# Reading the interface between a minibinder and a GntR regulator

A tyrosine sits in a loop of the target, offering a ring to lean against and a hydroxyl for hydrogen bonds. It belongs to a GntR-family transcriptional regulator from Aminomonas paucivorans, at a site that mixes prolines with acidic and basic side chains. What should a 64-residue minibinder bring to such a surface?

Target sequence: MRETEGAAERAYEGLLRLILTEELEPGDNLPALTLAARLGTSRTPVREALRRLAGEGIAELIPGGGARLVDPTPRGIRETFAIRECLEVLAVREAAAYRDPVALARLDQCLGEPEEVPLDPLEAFRRSLAFHLLLSKASGNRELPRVLGGVLAQAQVFLLFYPPPPGETGASREEHRRILEAIRRGDPEGAEARMRDHLRLGMEELGAP

Starting binder: MRLGDDISPEEFDRIVDEVVAEAAGESKRKIFAVVRRHLWDYESEEQYKQVQREVLEELKRQEQ

In silico complex, binder last:
């Protein structure tokens, strides 16, 4: 990796951590110079990181080399979660029917022990998202991971700004554990119910009634 | 669910007042989640942003 690419990657991850720790808020205007100072780097890698965030829908570029962080709308949340529900229910029902031992072991390792939850909020966030992709791989449907990956890329905009509070990280892990247990039991309807509950709770965190 | 309904001017003012009362002292993320709950059945993104702005301005005034 070239030096400038490494600096851009570090700036990008630094911005994600600032979002996850609530130091950057939805709708904030963020000049590249200010972000560079906060991240201990120059404006060039910050501008590259902002372009990447914009390409991912997390930010919108504004004149002057900065960005504005996106805030999801009620419509955007409803539309994205409706698609997630269809795909992720299919994933967990099929995973429960398939019960591939290799896939189950990967899910278990991704879930980890409660005391093994990463202290780094970006690592914790990425592990939580990876669990959903691993569920799609566990389905045995070879197309499902690709399609769900695109939808989760859109959903991360919501999830970056609305992670569980630091003291509540275990609640999301517990929801994932219940899904995995239903899959391990070979219970497609139980896995579906647990996934629907998980997605409903996520929507409630985002403002759903 | 009545997707697509616009916020009437009377509803706009009521929603702003209710959100301000409910979300005083909360972080911006929490405030925006409260706004989304009150606007869950509306589709106008422009009116959603207008409510956000007015709520934030009123909360700022109350803190001064």
């Amino acid at each position: 990796m070239r030096e400038t690419e490494g600096a851009a990657e570090r700036a990008y991850e630094g911005l994600l951590r600032l979002i996850l720790t609530e130091e950057l808020e939805p709708g904030d205007n963020l000049p590249a110079l200010t972000l560079a100072a906060r991240l201990g780097t120059s404006r060039t890698p910050v501008r590259e990181a902002l372009r990447r965030l914009a390409g991912e829908g997390i930010a919108e570029l504004i004149p002057g080399g900065g960005a504005r962080l996106v805030d999801p709308t009620p419509r955007g949340i409803r539309e994205t979660f409706a698609i997630r529900e269809c795909l992720e229910v299919l994933a967990v029902r099929e995973a429960a029917a398939y019960r591939d031992p290799v896939a189950l072991a990967r899910l278990d390792q991704c879930l980890g022990e409660p005391e093994e939850v990463p202290l780094d909020p970006l690592e914790a966030f990425r592990r939580s998202l990876a669990f959903h992709l691993l569920l799609s791989k566990a389905s045995g449907n070879r197309e499902l991971p690709r399609v769900l990956g695109g939808v989760l890329a859109q959903a991360q905009v919501f999830l970056l700004f609305y992670p569980p509070p630091p003291g509540e990280t275990g609640a999301s892990r517990e929801e994932h554990r219940r899904i995995l247990e239903a899959i391990r039991r070979g219970d497609p309807e139980g896995a579906e119910a647990r996934m629907r509950d998980h997605l409903r709770l996520g929507m409630e965190e985002l403002g759903a009634p | 669910m009545r997707l697509g309904d616009d916020i009437s001017p009377e509803e706009f003012d009521r929603i702003v007042d209710e959100v301000v009362a409910e979300a005083a002292g909360e972080s911006k993320r929490k405030i925006f989640a409260v706004v989304r709950r009150h606007l869950w059945d509306y589709e106008s993104e422009e009116q959603y942003k207008q409510v956000q702005r007015e709520v934030l301005e009123e909360l700022k005034r109350q803190e001064q």

All the structures and binding effects described here are predicted by computation, and none is measured.

At the start, the binder's second helix carries Lys28, Arg29, Phe32, Arg36 and Arg37 across the site, with Arg29 and Arg36 meeting that tyrosine, target Tyr162. The following binder loop supplies Trp40 and Glu43, and the third helix adds Glu45, Tyr48 and Gln52. Each trial mutates the best design so far and is judged against it.

## The second helix and its neighbours

Trial 1. What happens with isoleucine in place of Phe32, phenylalanine in place of Arg36 and asparagine in place of Glu43?

Prediction: The modelled interaction gets weaker. Phe36 still lies against target Pro74, Ile77 and Tyr162, but cannot reproduce arginine's hydrogen bonds or its salt bridge to target Asp71. Ile32 leaves target Pro26 and Asp71 for Tyr162, and Asn43 trades salt bridges for hydrogen bonds. Lost polar contacts may be the cost, though no mutation is isolated.

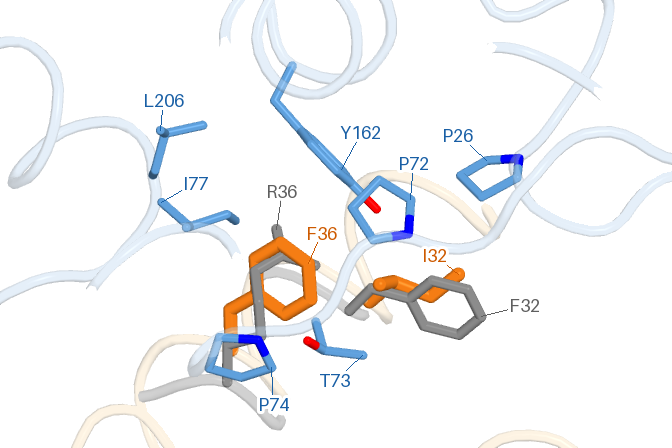
Phenylalanine in place of Arg36 and isoleucine in place of Phe32, with old side chains gray, new ones orange and target residues, including Pro74 and Tyr162, blue. The close-ups each come from a single predicted structure, whose polar contacts are dashed; the description keeps to bonds found in a majority of the models.

Trial 2. How about isoleucine in place of Arg36 and methionine in place of Tyr48?

Prediction: Binding is far less likely, by the model. Both original side chains make polar contacts with target Asp71, and neither nonpolar replacement can. Ile36 touches target Ile77 and Gly207, and Met48 only target Thr73. Taking both partners from the aspartate may be too much.

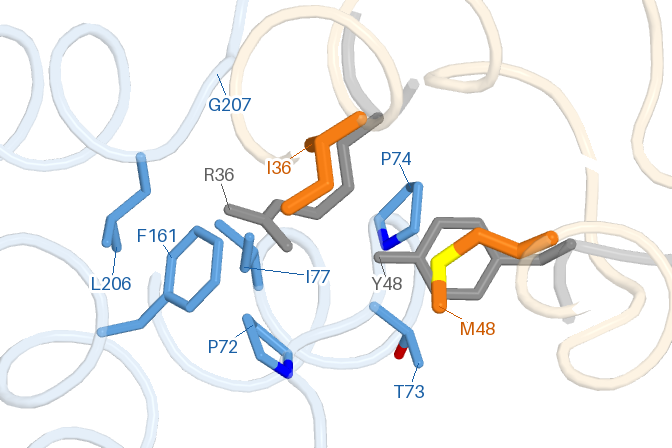
Isoleucine in place of Arg36 and methionine in place of Tyr48, near target Thr73, Pro74 and Ile77.

Trial 3. What follows from histidine in place of Leu3, arginine in place of Glu43 and asparagine in place of Glu45?

Prediction: The modelled interaction weakens. Glu43 pairs with target Arg75 and Arg78, whereas Arg43 brings a like charge close to Arg75, so repulsion is a plausible cause. Asn45 preserves the hydrogen bond to target Thr73, and His3, in the opening loop, makes no lasting contact.

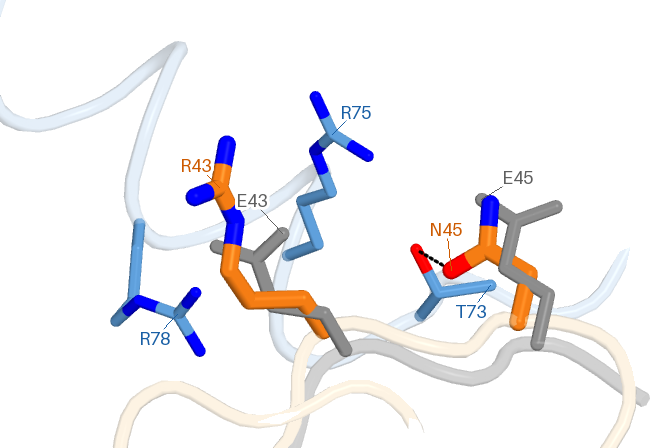
Asparagine in place of Glu45 and arginine in place of Glu43, beside target Thr73, Arg75 and Arg78.

## The aromatic contacts and the acidic loop

Trial 4. What do you expect from phenylalanine in place of Trp40 and alanine in place of Tyr48?

Prediction: This variant is far less likely to bind, by the model. It cannot be placed reliably, so we must reason from the old contacts. Trp40 spans target Pro74, Ile77, Arg78, Met203 and Gly207 through Pro209, while Tyr48 covers target Thr73 and Pro74. A smaller ring and a methyl group probably leave much of that surface bare.

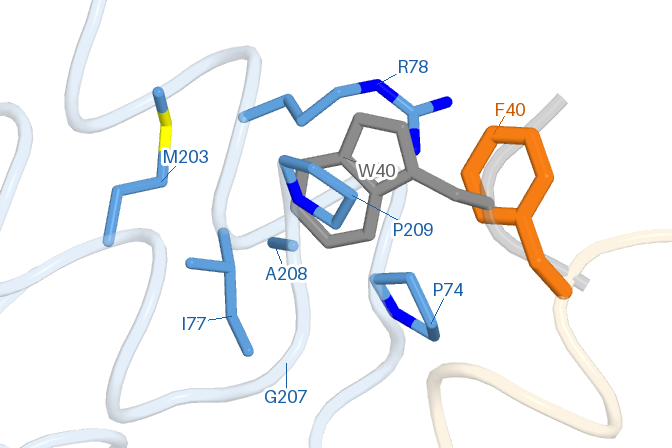
Phenylalanine in place of Trp40, among target Ile77, Arg78, Met203 and Pro209.

Trial 5. And asparagine in place of Arg29, tryptophan in place of Arg36 and tyrosine in place of Trp40?

Prediction: The modelled interaction gets much weaker, with no dependable bound arrangement. Arg29 normally donates hydrogen bonds to the target backbone at Ile19, Leu24 and Phe161 and pairs with target Glu25. Asparagine lacks that reach and charge, although the other mutations also disturb well-connected positions.

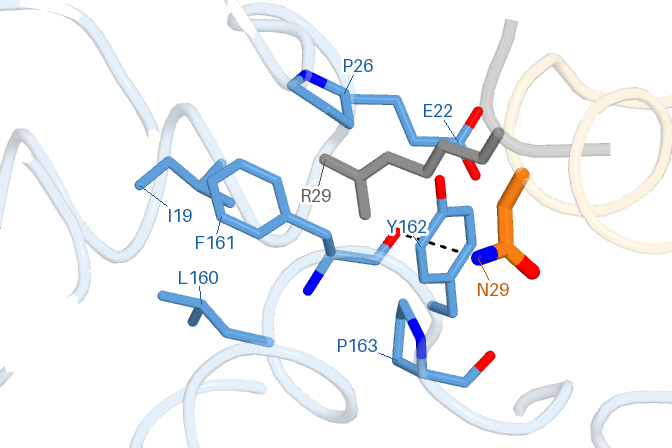
Asparagine in place of Arg29, near target Ile19, Glu22 and Phe161.

Trial 6. What comes of phenylalanine in place of Lys28 and methionine in place of Glu45?

Prediction: By the model, binding becomes far less likely, and the binder's position is uncertain. Lys28 forms a salt bridge with target Asp28 and a hydrogen bond to the backbone of target Pro26, while Glu45 bonds to target Thr73. Neither greasy replacement can supply these links, which may explain the drop.

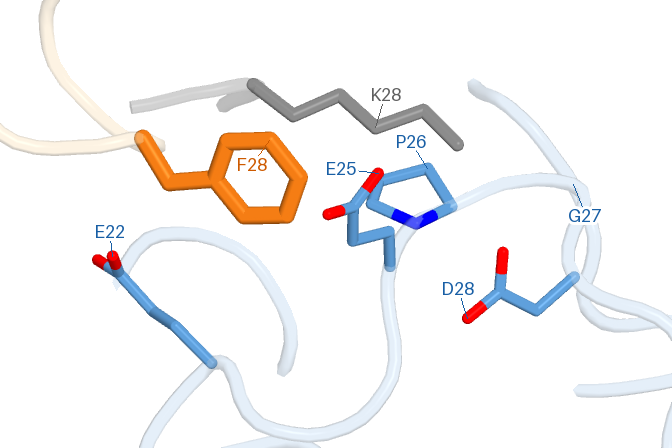
Phenylalanine in place of Lys28, beside target Glu25, Pro26 and Asp28.

Trial 7. How does the binder fare with threonine in place of Ser27 and tryptophan in place of Tyr48?

Prediction: The modelled interaction is much weaker, and no trustworthy complex emerges. Ser27, in the loop before the second helix, only grazes the target. Tyr48 hydrogen-bonds to target Asp71 and the Pro72 backbone, and a bulkier ring without the hydroxyl may fit poorly there.

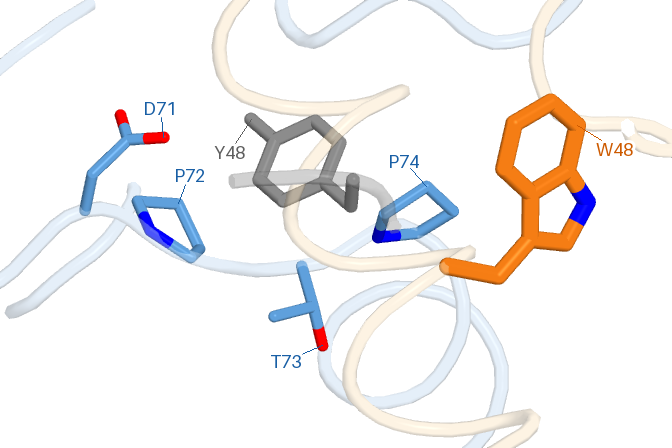
Tryptophan in place of Tyr48, overlaid on the earlier pose beside target Asp71 through Pro74.

Trial 8. What about asparagine in place of Arg29, leucine in place of Phe32 and arginine in place of Glu45?

Prediction: The design is far less likely to bind, by the model, and its placement is unresolved. Losing Arg29's backbone bonds is again a suspect. However, Phe32's ring also disappears from target Pro26 and Asp71, and the charge beside target Thr73 reverses.

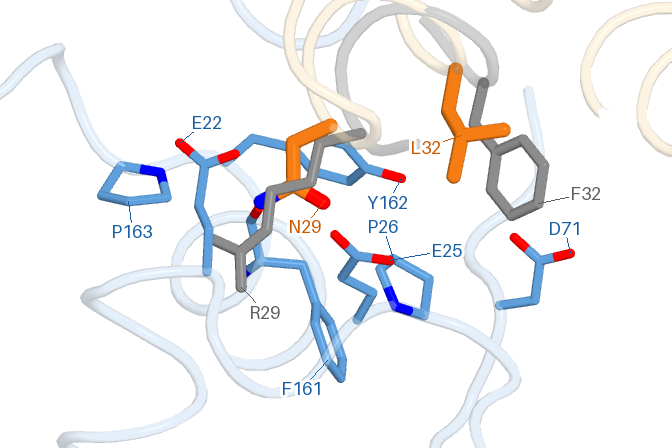
Asparagine in place of Arg29 and leucine in place of Phe32, near target Glu25, Pro26 and Tyr162.

Trial 9. Where does phenylalanine in place of Lys28 lead, together with glutamate in place of Leu39?

Prediction: The modelled interaction weakens greatly, leaving no reliable geometry. Leu39, in the second helix, scarcely reaches target Pro74. Phe28 is shared with trial 6, suggesting that lysine suits the acidic loop better, but it is never tested alone.

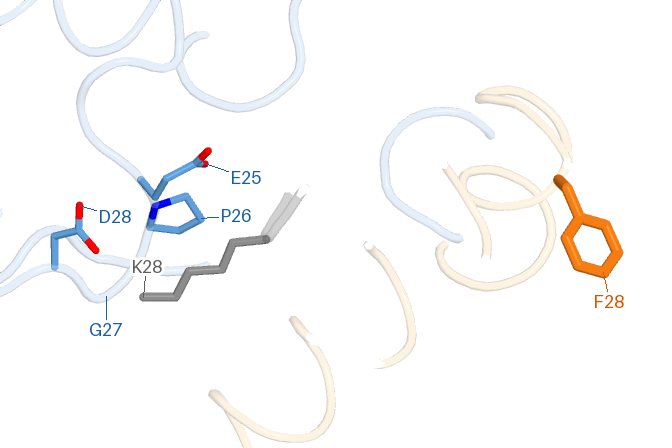
Phenylalanine in place of Lys28, overlaid on the earlier pose near target Glu25 and Asp28.

## Along the second helix, toward the target's tail

Trial 10. What is the effect of glycine in place of Arg29, isoleucine in place of Ala33 and proline in place of Arg37?

Prediction: Binding is much less likely, by the model, which finds no convincing fit. Glycine removes Arg29's side-chain network, and isoleucine adds bulk where Ala33 skims target Leu206. Glycine and proline also tend to destabilize helices, so the second helix itself may suffer.

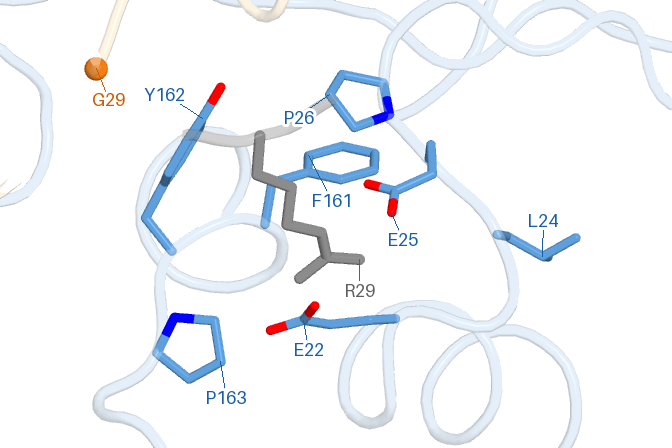
Glycine in place of Arg29, overlaid on the earlier pose near target Leu24, Glu25 and Phe161.

Trial 11. What would leucine in place of Met1, methionine in place of Arg37 and glycine in place of Tyr48 do?

Prediction: The modelled interaction gets far weaker, and the new contacts cannot be read. Met1, at the chain's tip, has no stable contact to lose, while Arg37 meets target Gly207 and Pro209. Glycine strips Tyr48's ring from target Thr73 and Pro74 and may loosen the third helix.

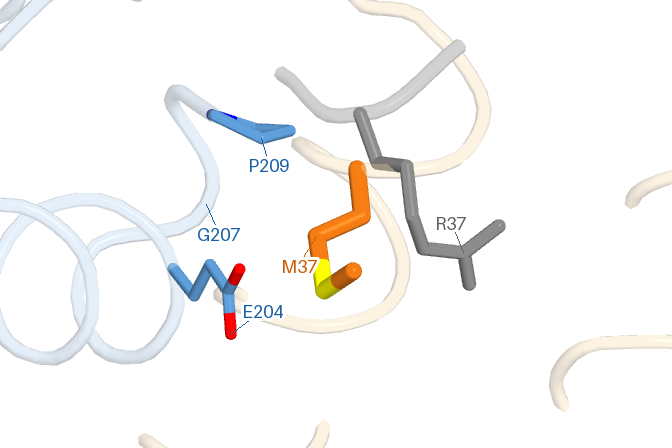
Methionine in place of Arg37, near target Glu204, Gly207 and Pro209.

Trial 12. What do you make of isoleucine in place of Arg36 with phenylalanine in place of Lys49?

Prediction: The design is more likely to bind, by the model, and both mutations carry forward into the new best design so far. Lys49, in the third helix, has no steady partner, but Phe49 rests against target Asp71 and Thr73. Ile36 gives up arginine's polar bonds yet touches target Pro74 and Tyr162, and binder Ala33 now reaches that tyrosine too.

Ile36 also appears in trial 2, with the opposite result. Keeping Tyr48 and adding a ring beside it may make the difference.

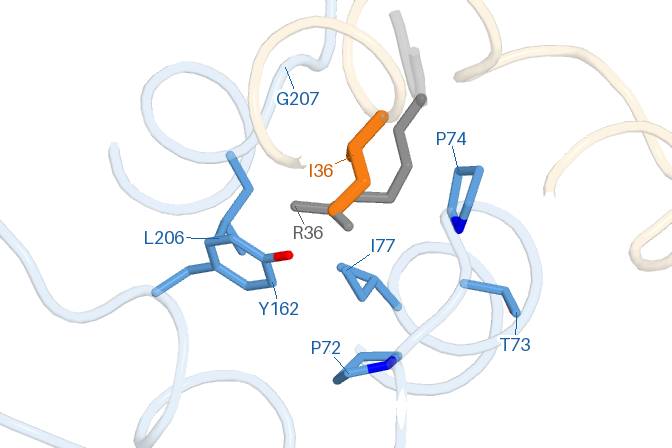
Isoleucine in place of Arg36, among target Pro74, Ile77 and Tyr162.

## Around the target's aspartate and arginine pair

Trial 13. What happens with glutamate in place of Phe32, asparagine in place of Glu43 and aspartate in place of Glu45?

Prediction: The modelled interaction gets weaker. Glu32 gains a hydrogen bond to target Tyr162, but loses the ring's packing and puts negative charge near target Asp71, probably unfavorably. Asn43 again exchanges salt bridges for hydrogen bonds, and the shorter Asp45 holds target Thr73 but loses Arg75.

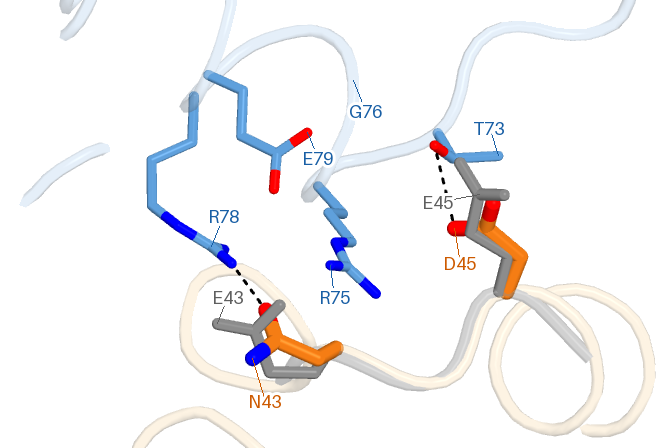
Asparagine in place of Glu43 and aspartate in place of Glu45, beside target Thr73, Arg75 and Arg78.

Trial 14. And threonine in place of Ser27, tyrosine in place of Phe32 and isoleucine in place of Arg37?

Prediction: By the model, this variant is far less likely to bind and has no settled placement. Tyrosine adds a hydroxyl where Phe32 meets target Pro26 and Asp71, and isoleucine puts a branched side chain where Arg37 meets target Gly207. These contacts do not explain so large a loss.

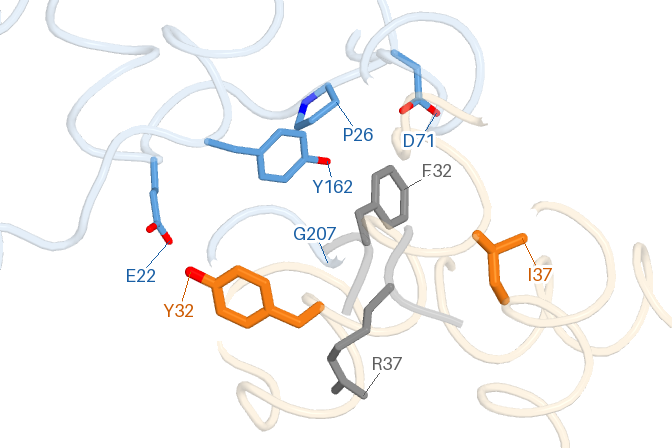
Tyrosine in place of Phe32 and isoleucine in place of Arg37, overlaid on the earlier pose near target Pro26, Asp71 and Gly207.

Trial 15. How about isoleucine in place of Leu39 and phenylalanine in place of Gln52?

Prediction: The modelled interaction becomes much weaker, and the binder shifts. Ile39 touches target Pro74 and Phe52 touches target Tyr162, but Gln52's hydrogen bond to target Asp71 is gone. Binder Arg29 also loses its bond to the backbone of target Ile19. The new packing seems to come at the expense of the original alignment.

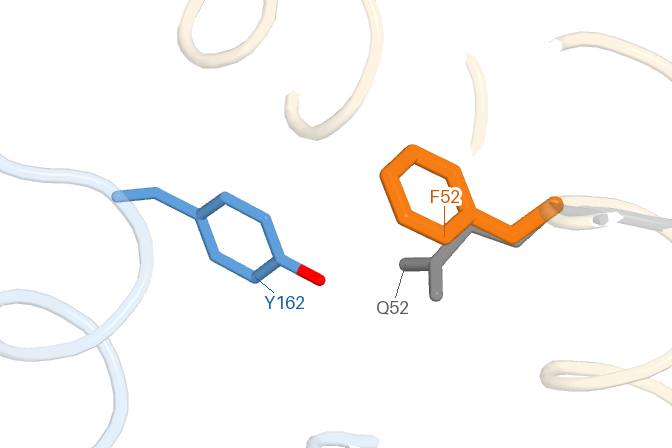
Phenylalanine in place of Gln52, with the binders superimposed beside target Tyr162.

Trial 16. What follows from aspartate in place of Arg29 and glutamine in place of Phe49?

Prediction: Binding is far less likely, by the model, with no credible complex to inspect. Aspartate cannot donate arginine's hydrogen bonds and would probably be repelled by target Glu22 and Glu25. Glutamine, meanwhile, removes the ring lying on target Asp71 and Thr73.

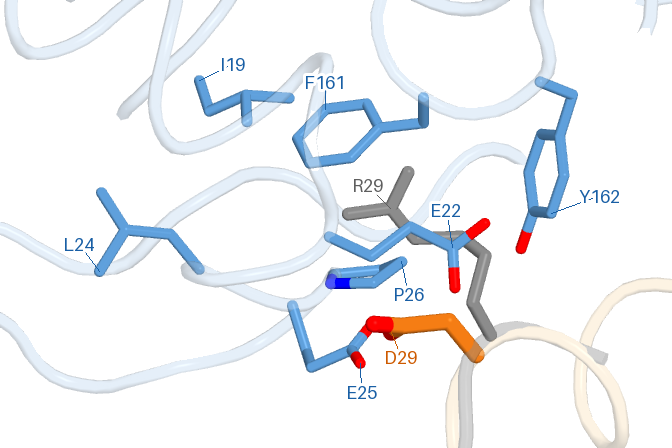
Aspartate in place of Arg29, overlaid on the earlier pose near target Ile19, Glu22 and Glu25.

Trial 17. What comes of histidine in place of Asp41, glutamine in place of Glu43 and arginine in place of Gln52?

Prediction: The modelled interaction gets stronger, and all three mutations join the best design so far. Arg52 turns a hydrogen bond with target Asp71 into a salt bridge. In the loop, Asp41 only brushes target Arg78, whereas His41 leans on target Pro209, and Gln43 holds target Arg75 and Arg78 by hydrogen bonds instead of salt bridges.

Elsewhere, binder Ser27 gains a bond to target Glu22, while binder Lys28 loses its bridge to target Asp28. The new charge pair and packing plausibly help, but no mutation can take sole credit.

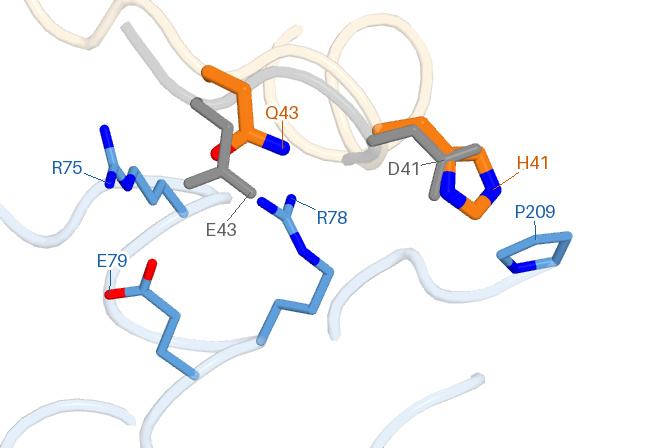
Glutamine in place of Glu43 and histidine in place of Asp41, near target Arg75, Arg78 and Pro209.

Trial 18. What do you expect from serine in place of Phe49 and glutamate in place of Arg52?

Prediction: The modelled interaction gets far weaker, and the binder cannot be positioned with confidence. Serine is probably too small to cover target Asp71 and Thr73, while glutamate would confront that aspartate with its own charge.

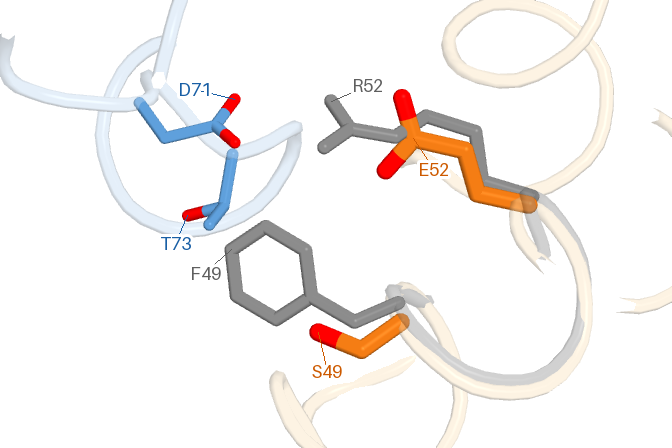
Serine in place of Phe49 and glutamate in place of Arg52, overlaid on the earlier pose beside target Asp71 and Thr73.

## The whole interface

The best design overall comes from trial 17 and carries Ile36, His41, Gln43, Phe49 and Arg52. By the model, it is far more likely to bind than the starting design, and its interface is confidently predicted.

Final binder: MRLGDDISPEEFDRIVDEVVAEAAGESKRKIFAVVIRHLWHYQSEEQYFQVRREVLEELKRQEQ

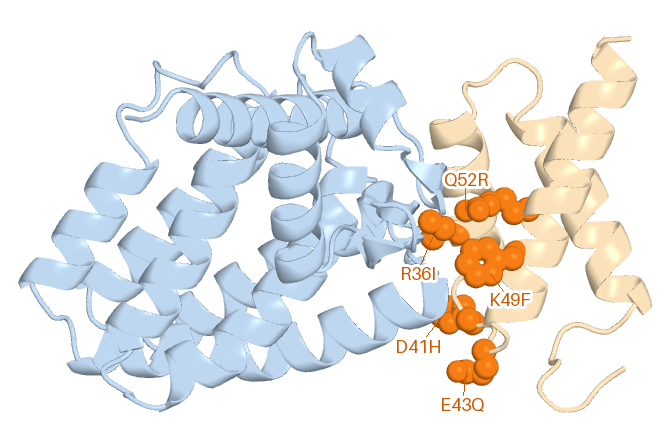
The final complex, with the target pale blue, the binder pale orange and side chains that differ from the start as orange spheres.

So what does this target want? Mutations always come in groups here, so each preference is an inference. The predictions favor arginine at binder position 29, reaching the target backbone and Glu25, and tryptophan at 40, spanning target Ile77, Arg78 and the tail. They favor nonpolar side chains at 32 and 36 around target Tyr162, with isoleucine at 36 accompanied by tyrosine at 48 and phenylalanine at 49 over target Asp71 to Pro74. They also favor lysine at 28, arginine at 52 opposite target Asp71, and hydrogen-bonding partners such as glutamine at 43 and glutamate at 45.

The predictions disfavor acids at binder positions 29, 32 and 52, positive charge at 43, phenylalanine at 28 or 52, and glycine or proline within the contact helices. Every variant that replaces binder Arg29, Trp40 or Tyr48 is predicted to be far less likely to bind.